# Designing a minibinder against the loops of a UPF0235 protein

How does a small helical protein grip a surface made largely of loops, where positive and negative charges lie among prolines and alanines? Polar groups need new partners as they lose water, and small nonpolar side chains offer little to bury. That was the problem posed by this site on UPF0235 protein DCC73_08465 from Pseudomonadota.

Target sequence, possibly one domain of the protein: MADQRAVPWQPEKDGLAVILRVTPKGGRDCLEGLAIDAAGRQTLKIRVAAPPEDGKANAAVCALLAKAFGVAKSAVRITRGELARDKRALIEGDAEALAKTAERLFGESV

Starting 65-residue binder: SEEAERRYFLRAKRVLRRVGASGKVTQEEFQILTARLASKLPKKYWEAFYDYADEIEAEMARAAQ

This is the structural model for those sequences.
Amino acid sequence: MADQRAVPWQPEKDGLAVILRVTPKGGRDCLEGLAIDAAGRQTLKIRVAAPPEDGKANAAVCALLAKAFGVAKSAVRITRGELARDKRALIEGDAEALAKTAERLFGESV
Amino acid sequence: SEEAERRYFLRAKRVLRRVGASGKVTQEEFQILTARLASKLPKKYWEAFYDYADEIEAEMARAAQ
Repeated sequence: MADQRAVPWQPEKDGLAVILRVTPKGGRDCLEGLAIDAAGRQTLKIRVAAPPEDGKANAAVCALLAKAFGVAKSAVRITRGELARDKRALIEGDAEALAKTAERLFGESV
Repeated sequence: SEEAERRYFLRAKRVLRRVGASGKVTQEEFQILTARLASKLPKKYWEAFYDYADEIEAEMARAAQ
């Protein structure tokens, strides 16, 4: 039924692509970790206070990712799903280094 | 009033279910509709509303397989 092997990030030529699920629950903007979507695919859940169709939500997503990955905010762009909850972001930089960072931040630990 | 807000919340959930079951919208279109309905709800309803939307999206995903 579910398959959790595919992480929600993929190295690309220009950086790391990340598959996101935006959850507008109020409170603080934060990264909530990995989750399984309805199709059985992993996503990175992000809580925001703004509706997902609002440009403020996209700015908050980019700010959260930039902080977590240690890159400038201008290095993070929403490349798909700008008005939707299911979004794709690109984090510009060294793709392998960024993937190792994602594994450290969201990978399973001891 | 709180009663009017609750009535709108229940009506909004019925709209989501009807549209989600229709087979006539994409996941993206459904998510945009969800956000528009939610924008008229007090924030205290957002968690429950989006949890309900998640259930419908799961149903839509299964129907597409």

All structures and binding outcomes here were computed predictions, and none came from an experiment. Each candidate was made from the template, meaning the best design so far, and compared with it. Mutations were always in the binder.

## The arginine patch and neighboring loops

The first candidate, with valine in place of Tyr50 and asparagine in place of Asp54, was expected to be a much weaker binder. On helix 3, Tyr50 had rested against target Pro24 and Arg85, while Asp54 formed salt bridges with target Arg21 and Arg85. No reliable binding pose emerged. Losing the ring, the charge or both could have been responsible.

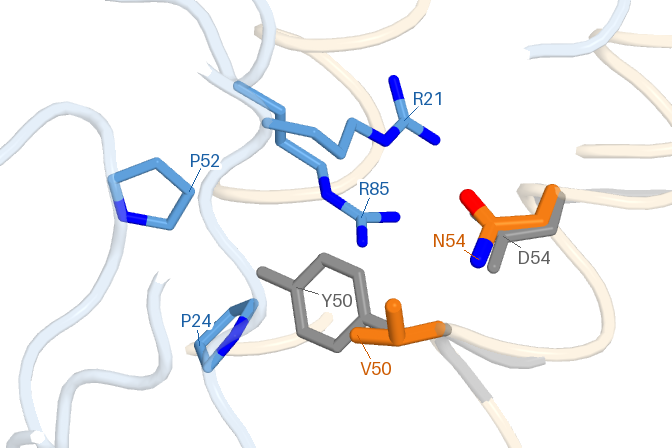
Valine and asparagine (orange) in place of Tyr50 and Asp54 (gray), overlaid on the template's pose near target Arg21, Pro24 and Arg85 (blue). Each close-up shows one of several predicted models, with close polar atoms joined by dashes; only those that persist from model to model count as bonds in the text.

Arginine in place of both Ala21 and Ile32 gave a weaker predicted binder. Ala21, on helix 1, had no lasting target contact, whereas Ile32, on helix 2, lay against target Leu83. A charged group may have suited that leucine poorly, but the docking was uncertain and neither mutation was tested alone.

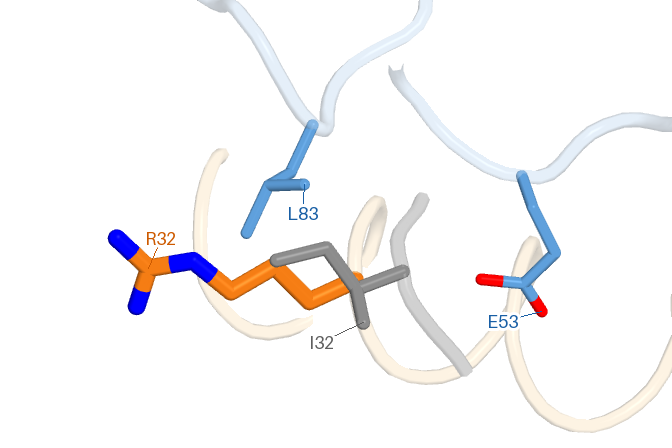
Arginine in place of Ile32, with target Glu53 and Leu83.

With isoleucine in place of Tyr50 and serine in place of Asp54, a much weaker binder was expected. The complex could not be modelled with confidence. As with valine, a branched aliphatic side chain probably could not copy the ring's flat contact, and serine offered the target arginines no charge.

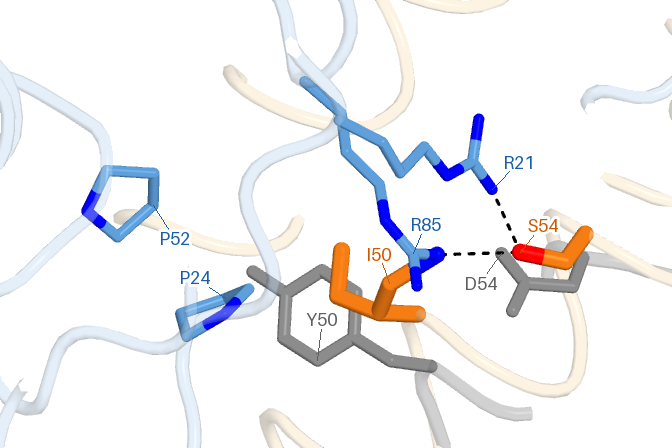
Isoleucine and serine in place of Tyr50 and Asp54, with target Arg21, Pro24 and Arg85.

Isoleucine in place of Glu57 was expected to make a weaker binder. This helix 3 glutamate had paired with target Arg21 while sitting near the like charge of target Asp86. The candidate had no dependable pose, suggesting that the salt bridge was worth more than any relief from repulsion.

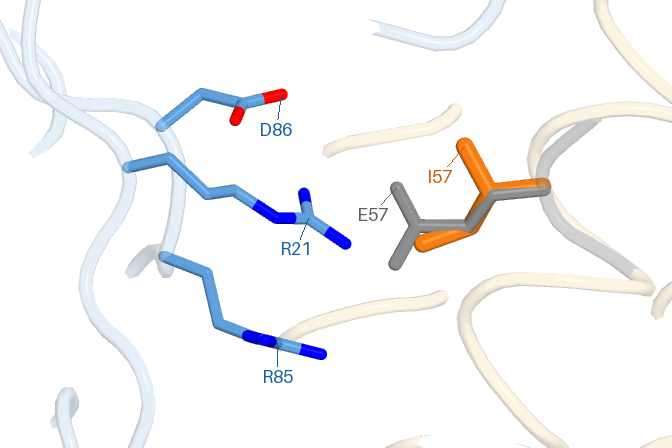
Isoleucine in place of Glu57, overlaid on the template's pose near target Arg21, Arg85 and Asp86.

A candidate carrying leucine in place of Gln31 and serine in place of Ala35 was expected to be a far weaker binder. On helix 2, Gln31 had lain along target Ala84, Arg85 and Asp86, hydrogen bonding to the backbone of the latter two and to the Asp86 side chain. Ala35 had touched target Glu53. Leucine's side chain cannot form hydrogen bonds, a plausible reason why no clear pose remained, although serine may have contributed.

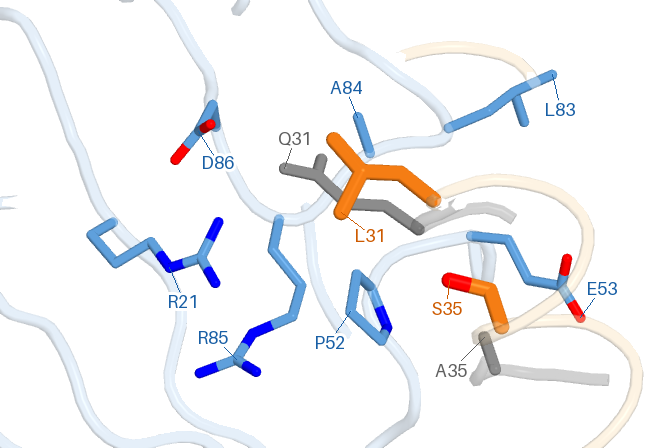
Leucine and serine in place of Gln31 and Ala35, with target Glu53, Ala84, Arg85 and Asp86.

## The rim beside target Lys25 and Glu53

Glutamate in place of Asp51 produced a stronger predicted binder, which became the template. Asp51, on helix 3, had only grazed target Lys25, and the longer glutamate held no steady contact. Elsewhere, binder Arg36 and Ser39 took over from Ala35 in touching target Glu53, and binder Trp46 reached target Pro52. The benefit may therefore have come indirectly, through a small shift in seating.

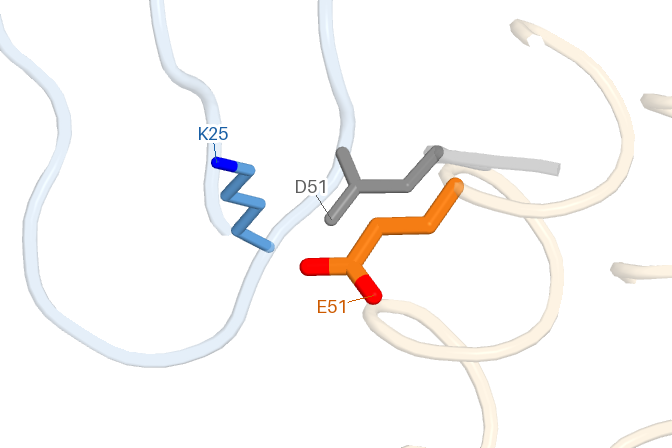
Glutamate in place of Asp51, with target Lys25.

Phenylalanine in place of Tyr50, together with proline in place of Glu57, was expected to give a much weaker binder. Phenylalanine kept the ring that had met target Pro24 and Arg85 but lacked its hydroxyl. Proline removed the charge facing target Arg21 and probably distorted helix 3. With two mutations and no trustworthy pose, the hydroxyl's value stayed unknown.

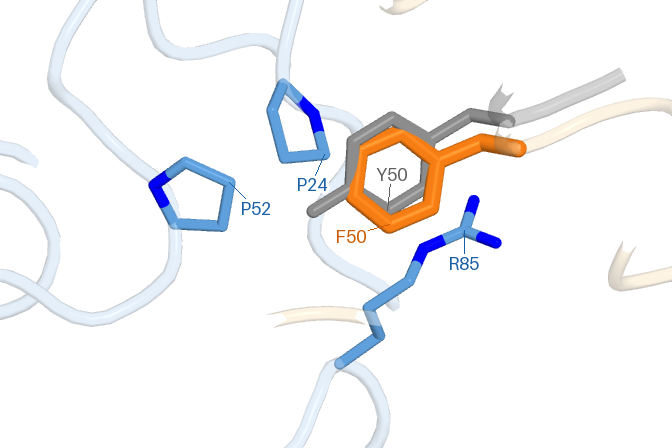
Phenylalanine in place of Tyr50, with target Pro24, Pro52 and Arg85.

With lysine in place of Arg36 and leucine in place of Tyr52, the candidate was expected to be a stronger binder, and both mutations joined Glu51 in the template. Arg36, on helix 2, had formed a salt bridge with target Glu53 that lysine did not maintain. Position 52, on helix 3, made no persistent target contact before or after. The contacts did not explain this gain.

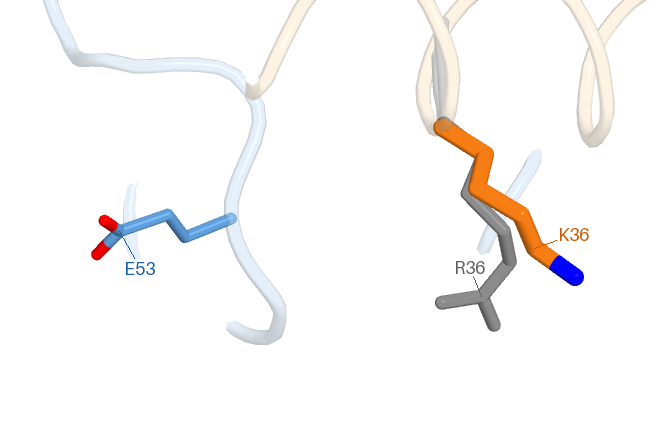
Lysine in place of Arg36, with target Glu53.

## Around target Arg85 and the proline-rich loop

Glutamate in place of Gln31 and arginine in place of Ala38 made for a much weaker predicted binder. No convincing pose was found. Glutamate lacked the amide's hydrogen bond donor and would have brought negative charge toward target Asp86. Arginine added bulk on helix 2 where alanine had just brushed target Pro52, so either mutation could have hurt.

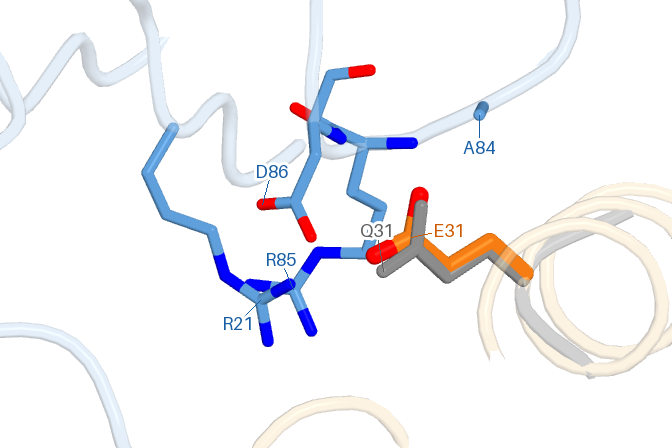
Glutamate in place of Gln31, overlaid on the template's pose near target Ala84, Arg85 and Asp86.

Tyrosine in place of Asp54 was expected to yield a far weaker binder. It removed the carboxylate that had bridged target Arg21 and Arg85, and the binder's placement became uncertain. All three replacements tried here were uncharged, which fitted a need for an acid, though tyrosine's size may also have mattered.

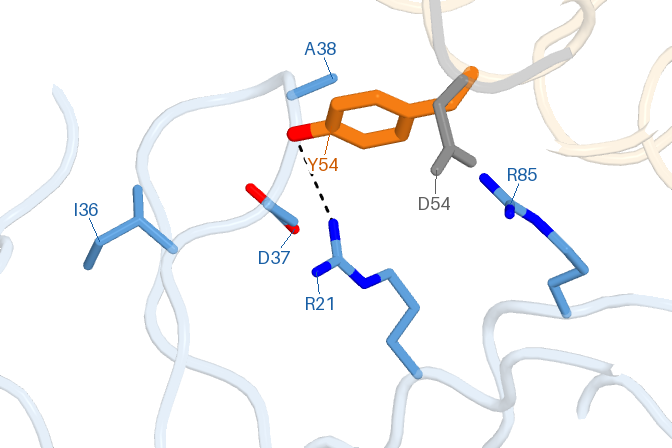
Tyrosine in place of Asp54, with target Arg21, Asp37 and Arg85.

For leucine in place of Lys43, the prediction was a much weaker binder. Lys43, early in helix 3, had hydrogen bonded to the backbone of target Ala49. Leucine had no side-chain donor and the candidate lacked a reliable pose, so that bond may have pinned this end of the interface.

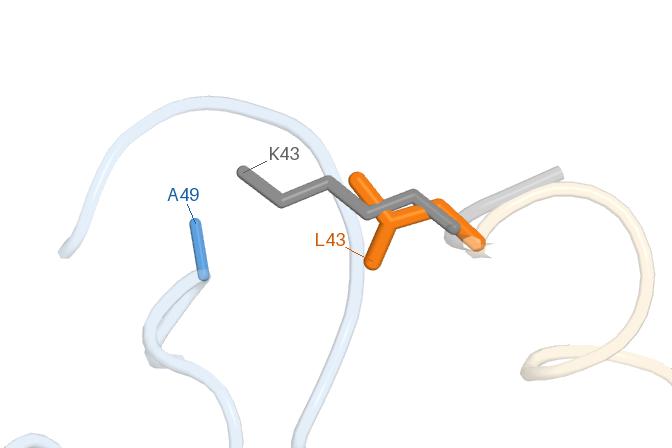
Leucine in place of Lys43, with target Ala49.

The candidate with histidine in place of Gln31 was expected to be a much weaker binder. Histidine still touched target Ala84 and Arg85, kept the bond to the Arg85 backbone and added one to target Arg21. However, it lost all contact with target Asp86, and a salt bridge that the template had acquired between binder Glu57 and target Arg85 disappeared. The ring apparently could not reproduce glutamine's geometry.

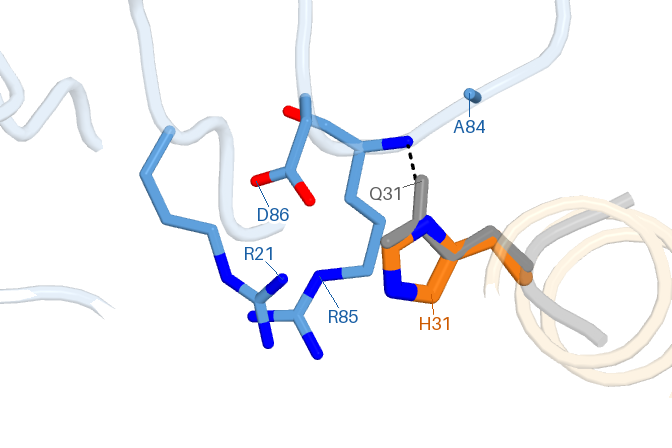
Histidine in place of Gln31, with target Arg21, Ala84, Arg85 and Asp86.

Leucine in place of Trp46 led to a far weaker predicted binder. From helix 3, the indole had spread across target Pro24, Lys25, Ala50, Pro51 and Pro52. Leucine kept no stable contact, and the bond from binder Lys43 to target Ala49 also vanished. Aromatic faces pack well against proline rings, and leucine was probably too small to span both loops.

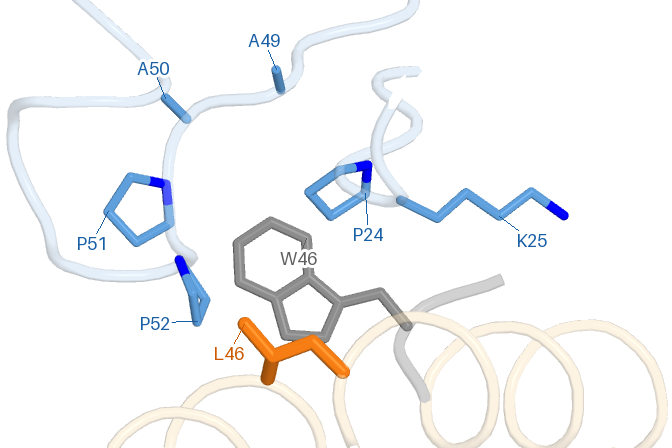
Leucine in place of Trp46, with target Pro24, Lys25, Ala49, Ala50, Pro51 and Pro52.

With aspartate in place of Gln31, a much weaker binder was expected. No well-defined complex emerged. Shorter than glutamine and negatively charged, aspartate probably fell short of the target backbone at Arg85 and Asp86 while repelling the Asp86 side chain.

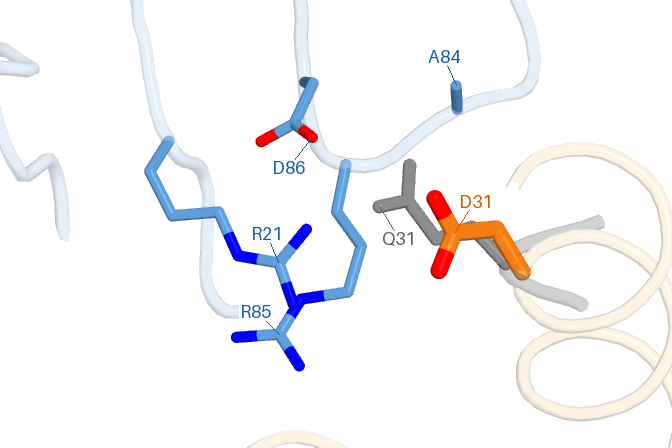
Aspartate in place of Gln31, with target Ala84, Arg85 and Asp86.

Glutamate in place of Ala35 plus tryptophan in place of Ala38 was expected to make a much weaker binder. Both alanines had only skimmed target Pro52. The larger side chains may have crowded that loop, or glutamate may have repelled target Glu53, but the pose was too uncertain to tell.

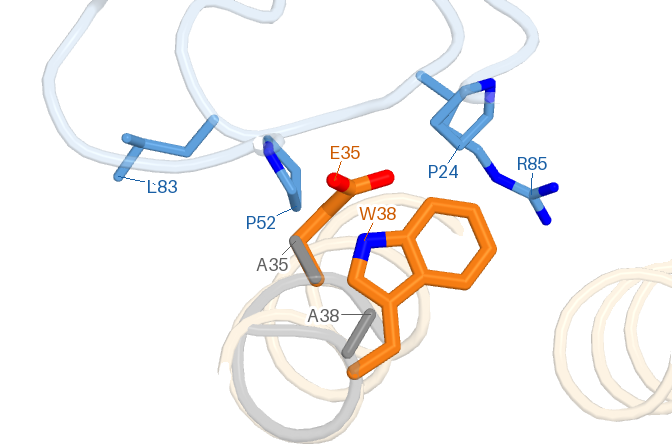
Glutamate and tryptophan in place of Ala35 and Ala38, with target Pro24, Pro52, Leu83 and Arg85.

Asparagine in place of Ala35 was expected to give a much stronger binder and was carried forward. Where alanine had hardly reached target Pro52, asparagine packed against it and hydrogen bonded to the backbone of target Leu83. Binder Ile32 also gained contact with target Ala84, and binder Tyr50 with target Thr23. A compact, neutral amide seemed well suited to linking the two loops.

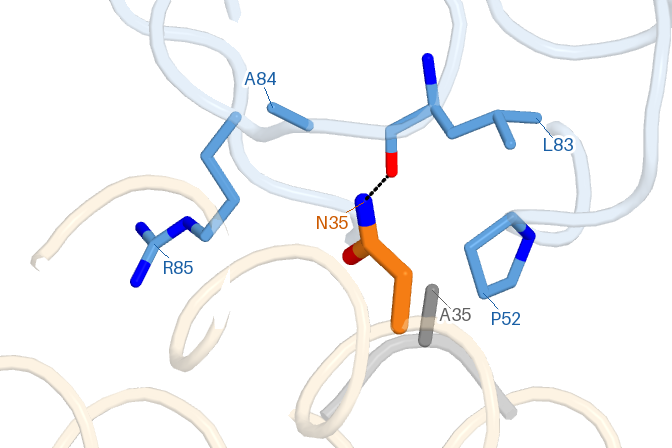
Asparagine in place of Ala35, with target Pro52, Leu83, Ala84 and Arg85.

## The whole interface

That candidate was the best overall, carrying Asn35, Lys36, Glu51 and Leu52. Its interface was modelled confidently, and it was expected to be a much stronger binder than the starting design.

Final sequence: SEEAERRYFLRAKRVLRRVGASGKVTQEEFQILTNKLASKLPKKYWEAFYELADEIEAEMARAAQ

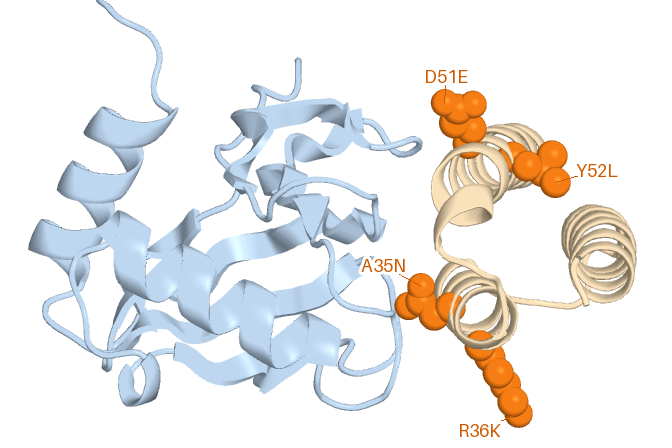
The final complex, with the target pale blue, the binder pale orange and side chains that differ from the start as orange spheres.

The predictions favored a binder that hydrogen bonded to the target's backbone, through glutamine at position 31, asparagine at 35 and lysine at 43. They also favored aromatic rings at 46 and 50 against the target's prolines, a nonpolar side chain at 32 beside target Leu83, and acids at 54 and 57 facing target Arg21 and Arg85. Support for positions 32 and 50 was less direct, since both were only mutated alongside another residue.

The changes to avoid, by the same predictions, were replacing Gln31 even with another polar residue, shrinking Trp46, and removing the Lys43 donor or either arginine-facing acid. Bulk at binder position 38 also looked risky, though it was never tested alone.